The starting design is a 65-residue helical minibinder, modelled against a surface antigen domain-containing protein from Bosea.

Target sequence: MPSRGSQKPSALSSLAAELGPEDLRRADGAMAVALDPQGNGASVSWDNPQSGSKGSFTPVGGPFLRSDEICRAFVAAVQTQTKPAKLQGMACRPSGGEWAVKDVKPWKG

Starting design: SSYSYEESKERLRKYAKDLGDPEWQEIAEYVIENGYEAFGMSEATFKEFLEDMIKQLKAKKAAKA

Predicted structure:
């Protein structure tokens, strides 16, 4: 049963049109872990066995401040049943808030 | 950091190349080509961001050894 249908749309959905809500939930979770300022900078993978979609997030550089938010750049890979995609972007969060993607676009497209 | 902005860009290119990973070379060029305004930073802050990327690349290189 989905429990979070009222969240603002993820920018990831506009770049990987085949990703459904559960794919995006899993991707958002992996992103949050990958971008954590206290993490070790390693890539974090996600997968959804129900859809067959999977991907990863890799932080690029360290965290930085912008407009009173903490931000981090990343590259991401997304593999759906039909095609792979690579993405580049940046996500930010306010103090105590959740990560929101601010800028994402295809990379090596 | 004691490096100038132009020096930090060239250092980033060097360390990305030294890693031997074509993907990281492309990431480095993406960052340099977009520049500090695209990331919403001052030049000084972006220089430190470049130096943070260099530390990241050095750590990745050391892990491959």
């Amino acid at each position: 049963m989905p429990s979070r249908g009222s969240q603002k749309p993820s920018a990831l959905s506009s770049l990987a049109a085949e990703l459904g809500p559960e794919d995006l939930r899993r991707a958002d979770g992996a992103m949050a872990v990958a971008l954590d300022p206290q993490g070790n900078g390693a890539s974090v993978s996600w997968d959804n066995p129900q859809s067959g979609s999977k991907g990863s997030f890799t932080p690029v550089g360290g965290p930085f401040l912008r407009s009173d938010e903490i931000c981090r750049a990343f590259v991401a890979a997304v593999q759906t049943q039909t095609k792979p995609a690579k993405l580049q972007g940046m996500a930010c969060r306010p103090s105590g808030g959740e990560w929101a993607v601010k800028d994402v676009k295809p990379w090596k497209g | 950091s004691s490096y100038s902005y132009e020096e930090s860009k060239e250092r980033l290119r060097k360390y990305a190349k030294d890693l031997g990973d074509p993907e990281w070379q492309e990431i480095a060029e993406y960052v340099i080509e977009n520049g500090y305004e695209a990331f919403g930073m001052s030049e000084a802050t972006f220089k430190e961001f470049l130096e943070d990327m260099i530390k990241q690349l050095k750590a990745k290189k050391a892990a491959k050894a």

The binder's second helix lays W24, E26, I27 and Y30 across a patch formed by the target's T58, V60, V75, Q88, K105 and W107, while E23 forms a salt bridge with target K86. The binder's loop residue M41 rests on target F64. From the third helix, F49 and M53 cover the target's V60, G61 and F64, and Q56 hydrogen-bonds to the backbone of target P59 and G61.

All structures here are computed, and each effect comes from comparing predicted interfaces, with nothing measured. Each variant is built on the best design so far and judged against it.

## Positions 39 and 53

The first variant changes F to Y at position 39 and M to L at position 53. F39 grazes the target's F64, R66, A73 and M90, and M53 lies against its V60 and G61.

This variant is predicted to bind less strongly. Y39 remains marginal and L53 keeps methionine's partners, but the binder shifts and its F49 leaves target G61. Either mutation could be responsible.

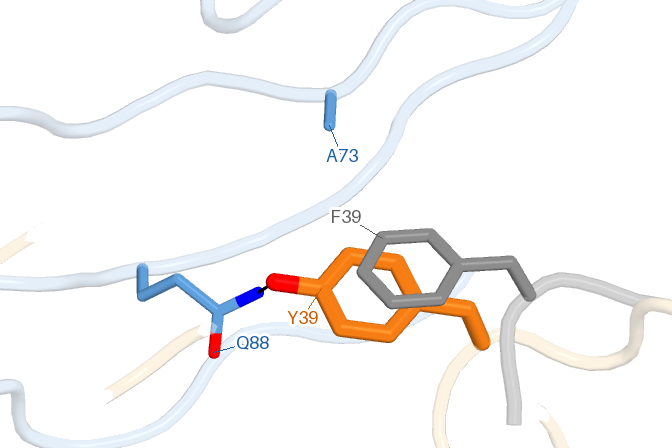
F to Y at position 39 near target A73 and Q88, with the old side chain gray, the new one orange and target residues blue. Dashes in these pictures mark polar contacts in a single prediction; a bond that most other predictions lack is treated as absent in the text.

## Positions 39 and 52

Next come F to M at position 39 and D to S at position 52. F39 has only its glancing contacts, and D52, in the third helix, just brushes target G62.

The predicted grip on the target tightens greatly, and both mutations are carried forward. The backbone of M39 hydrogen-bonds to target R66, S52 bonds to the backbone of target G62, and binder F49 reaches target V60. Serine may fit a tight spot while supplying a hydroxyl, though the credit cannot be divided between the mutations.

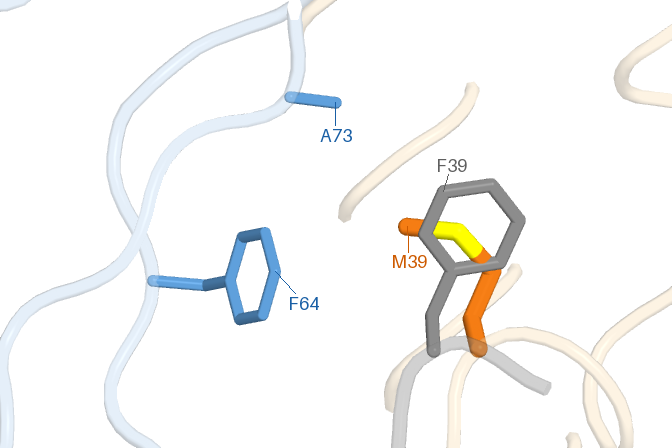
F to M at position 39, with target F64 and A73.

## Position 45

This variant changes T to E at position 45, a third-helix site with no lasting hold on the target.

Following the mutation, predicted binding is enhanced, and E45 is retained. It makes no consistent contact either, although the backbone of binder G40 gains a hydrogen bond to target R66. The effect appears indirect, and the contacts leave its cause unclear.

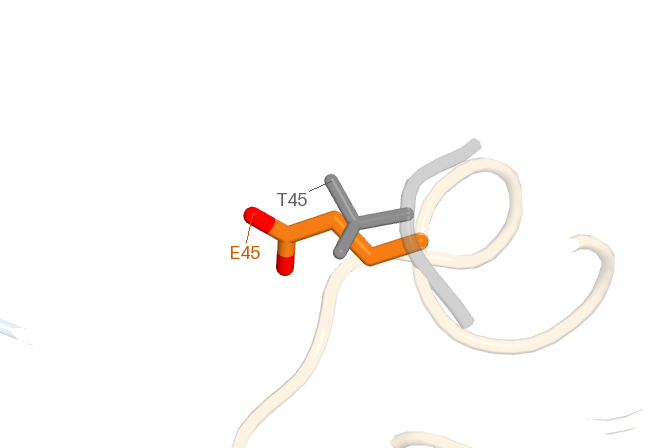
T to E at position 45, with no target residue close enough to draw.

## Position 56

The mutation is Q to Y at position 56, where the glutamine hydrogen-bonds to the backbone of target P59 and G61.

The tyrosine variant is expected to bind far less strongly. It cannot be placed reliably on the target, so its contacts are unknown. A bulky ring is plausibly a poor substitute for an amide that can both donate and accept hydrogen bonds.

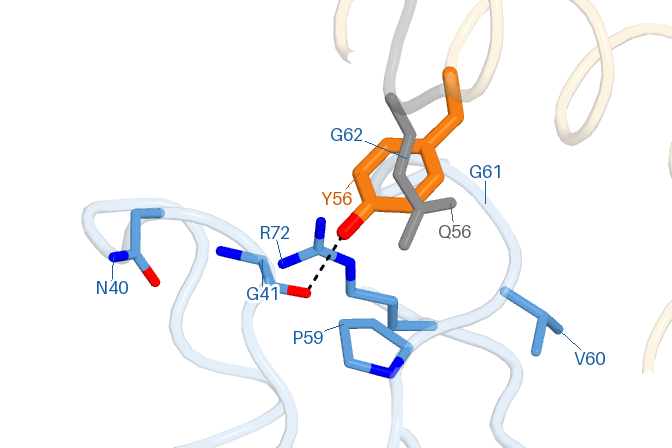
Q to Y at position 56, with target N40, G41, P59 to G62 and R72.

## Position 60

Here the binder changes K to L at position 60. The lysine only skims the target's G41 and A42.

The modelled grip tightens, and L60 joins the best design so far. Leucine settles against target A42, whose methyl group likely suits a nonpolar neighbour better than a mobile, charged one.

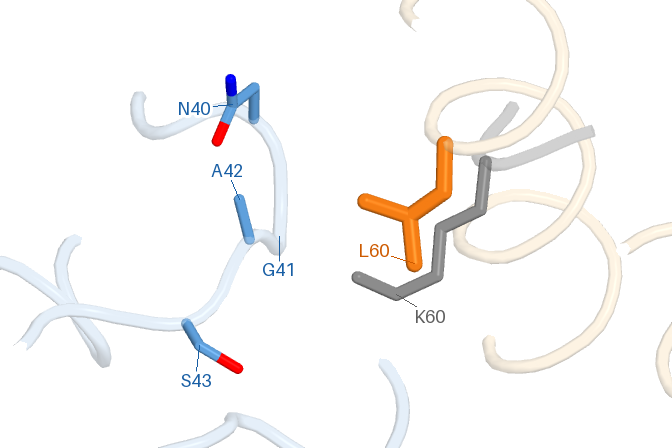
K to L at position 60, with target N40, G41, A42 and S43.

## Position 52

This variant changes S to I at position 52, where serine hydrogen-bonds to the backbone of target G62.

Binding is predicted to be sharply reduced. I52 presses on target G61 without that bond, and binder Y30, M53 and L60 lose touch with target K108, G61 and A42, respectively. A branched side chain lacking a hydroxyl seems to unseat the binder well beyond this site.

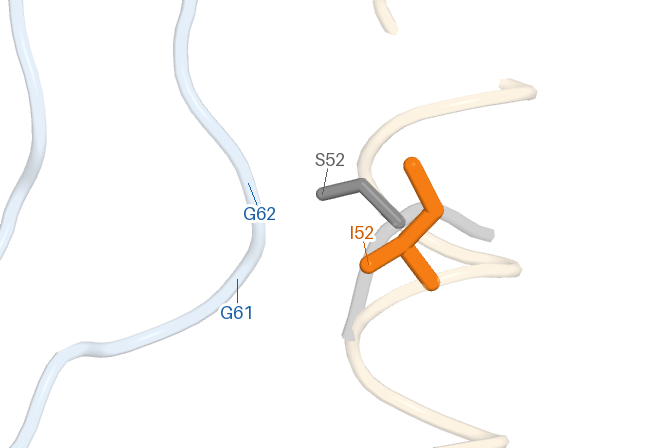
S to I at position 52, with target G61 and G62.

## Position 26

The mutation is E to T at position 26. By now this glutamate lies along target W107 and K108, hydrogen-bonding to the former and forming a salt bridge with the latter.

The threonine variant is predicted to bind less strongly. T26 touches target W107 and G109 but makes neither polar interaction, and binder Y30 parts from K108. Glutamate's reach and negative charge both appear useful here.

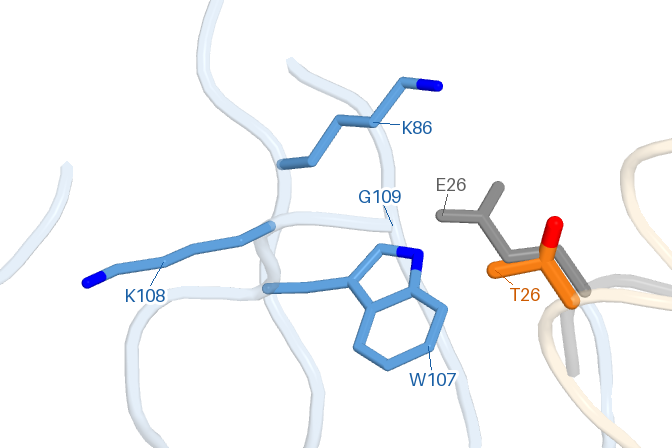
E to T at position 26, with target K86, W107, K108 and G109.

## Positions 41 and 59

This variant combines M to R at position 41 with A to S at position 59. Binder M41 rests on target F64, while A59 scarcely meets target N40.

The predicted grip loosens. R41 brings a positive charge near target R66, and S59 stays peripheral. Binder S52 gains contact with target G61, but F49 loses G61 and F64. Charge repulsion is a plausible cause, although the arginine is not tested alone.

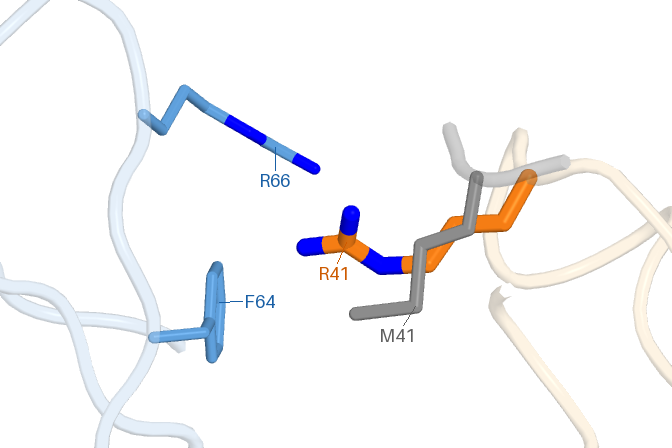
M to R at position 41, with target F64 and R66.

## Positions 30 and 60

The mutations are Y to D at position 30 and L to I at position 60. Y30 hydrogen-bonds to target Q88 and lies against Q88, W107 and K108, while L60 touches target A42.

Following these changes, computed binding is reduced. D30 hardly reaches Q88 and W107, I60 has no persistent partner, and binder E26 comes away from W107. Aspartate probably cannot replace the ring's broad surface, and isoleucine may branch too early to reach A42. Their shares of the loss are unknown.

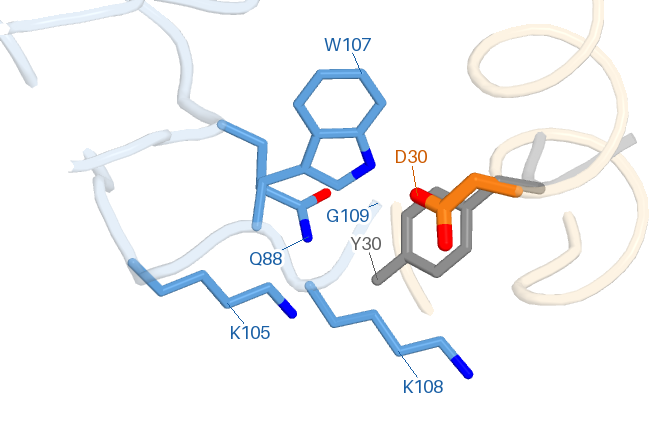
Y to D at position 30, with target Q88, K105, W107, K108 and G109.

## Position 52 again

This time the mutation is S to K at position 52, replacing the hydroxyl that bonds to target G62.

The lysine variant is expected to bind much less strongly. K52 leans on G62 without a hydrogen bond, and distant binder E26 loses its bond to target W107 and its hold on K108. As with isoleucine, a larger side chain seems unable to reproduce serine's close polar fit.

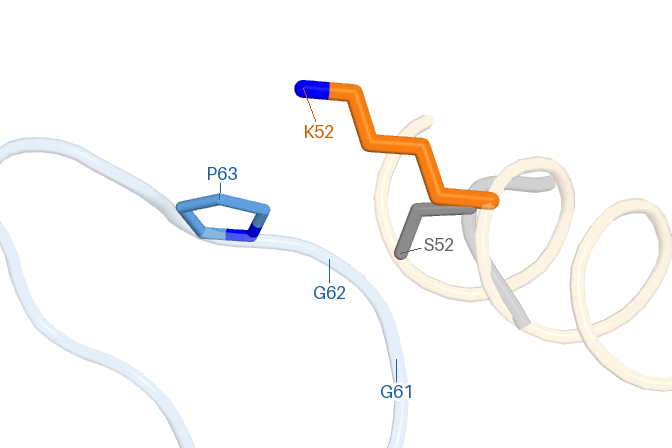
S to K at position 52, with target G61, G62 and P63.

## Positions 27 and 40

This variant pairs I to V at position 27 with G to A at position 40. I27 nestles among target V60, V75 and W107, and binder G40 now only grazes target R66.

The modelled grip loosens considerably. V27 no longer reaches V75. The backbone of A40 bonds to R66 and binder Y36 engages target A73, F74 and Q88, but binder M39, M41 and F49 lose R66, F64 and G61, respectively. An underfilled hydrophobic patch, a rearranged loop or both may outweigh the new contacts.

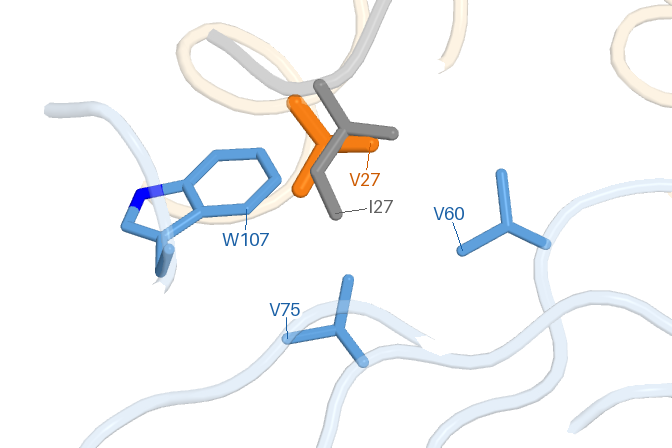
I to V at position 27, with target V60, V75 and W107.

## Position 53

The mutation is M to V at position 53, where methionine covers target V60 and G61.

Predicted binding is reduced. V53 keeps both partners and binder S52 gains G61, yet binder E26 loses its hydrogen bond to target W107 and its contacts with K108. The local contacts explain little, though a different shape here might subtly reposition the binder.

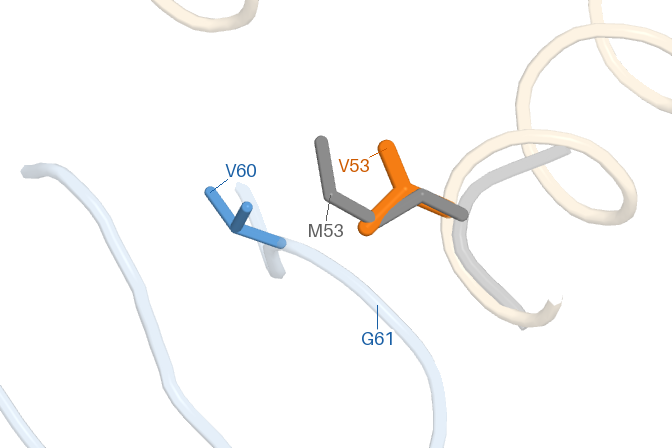
M to V at position 53, with target V60 and G61.

## Position 56 again

This variant changes Q to N at position 56. The glutamine now bonds to the backbone of target G41 as well as P59 and G61.

The asparagine variant is predicted to bind far less strongly. N56 bonds only to G61, and binder E26 loses its bond to target W107. The amide is the same but sits on a chain one methylene shorter, so reach appears to matter alongside chemistry.

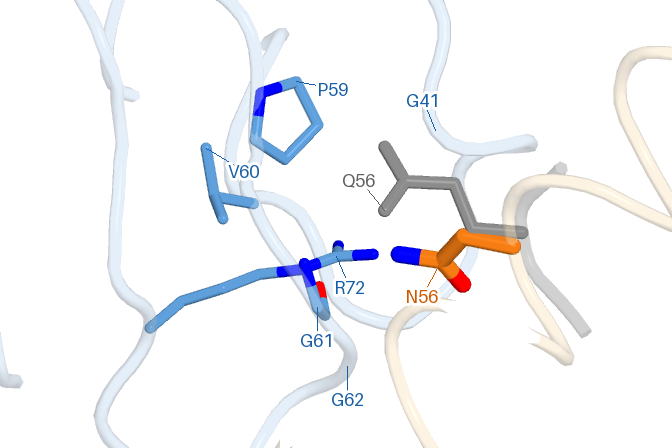
Q to N at position 56, with target G41, P59 to G62 and R72.

## Position 53 again

Here the mutation is M to F at position 53, again over target V60 and G61.

The computed grip loosens. F53 keeps those partners, but binder W24 leaves V60 and E26 loses its bond to target W107. Taken with valine, and less directly leucine, this suggests that methionine's flexible, unbranched shape matters beyond its hydrophobicity.

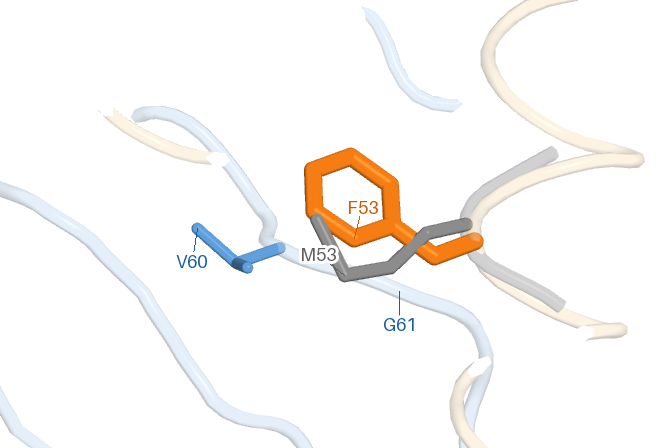
M to F at position 53, with target V60 and G61.

## Positions 39 and 40

The mutations are M to N at position 39 and G to Q at position 40. The backbone of M39 bonds to target R66, which binder G40 merely brushes.

Following the pair, modelled binding is reduced. N39 has no stable contact, and Q40 remains marginal. Binder S52 gains target G61, while F49 loses G61 and F64. Since the lost hydrogen bond involves the backbone, either mutation may act by reshaping the loop.

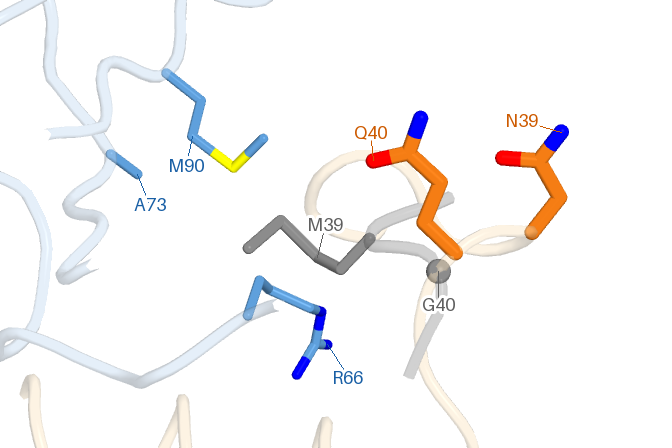
G to Q at position 40 and M to N at position 39, with target R66, A73 and M90.

## Positions 23 and 52

This variant changes E to D at position 23 and S to A at position 52. E23 forms a salt bridge with target K86, and S52 bonds to target G62.

The variant is expected to bind far less strongly. D23 preserves the bridge, whereas A52 touches target G61 without a hydrogen bond. Binder Y30 and L60 lose target W107 and A42, respectively. Together with isoleucine and lysine, this suggests that position 52 needs the hydroxyl as well as small size, though D23 may contribute.

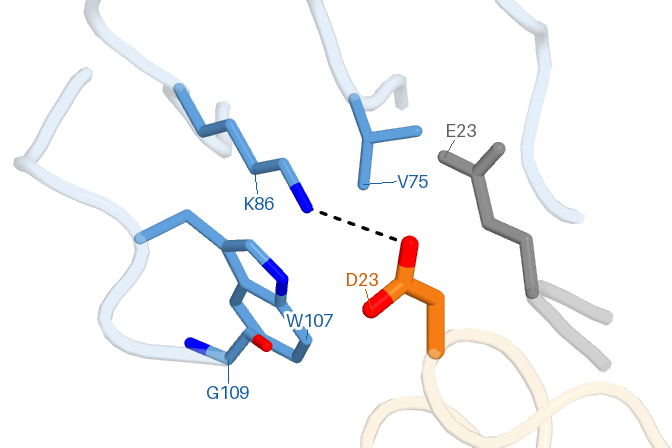
E to D at position 23, with target V75, K86, W107 and G109.

## What the predictions favor

The best design overall carries M39, E45, S52 and L60. Its interface is modelled with confidence, and it is predicted to bind far more strongly than the starting design.

Final design: SSYSYEESKERLRKYAKDLGDPEWQEIAEYVIENGYEAMGMSEAEFKEFLESMIKQLKALKAAKA

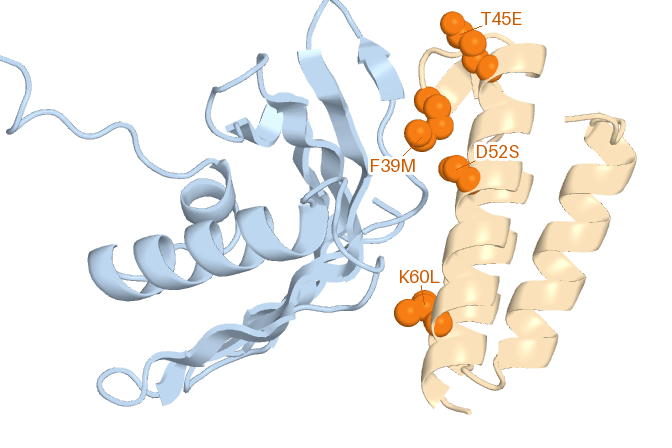
The final complex, with the target pale blue, the binder pale orange and side chains that differ from the start as orange spheres.

Along the target's exposed backbone, the predictions favor precisely sized polar side chains: serine at binder position 52 for G62, and glutamine at 56 for G41, P59 and G61. Beside these, they favor methionine at 53 over target V60 and G61, and leucine at 60 against target A42. Glutamate at 45 helps without direct contact.

On the binder's second helix, they favor glutamate at 26 for target W107 and K108, with an acid at 23 facing K86. W24, I27 and Y30 supply broad hydrophobic cover, as does F49 on the third helix, and the M39, G40 and M41 loop meets target F64 and R66. Support for the acid at 23 and for these hydrophobic and loop residues is less direct, since they are either unmutated or changed only in pairs.

The predictions argue against losing the hydroxyl or adding bulk at 52, shortening the side chain at 26 or 56, and placing a ring at 53 or 56. More tentatively, they discourage smaller residues at 27 and 30, replacing the binder's G40, and bringing positive charge near target R66.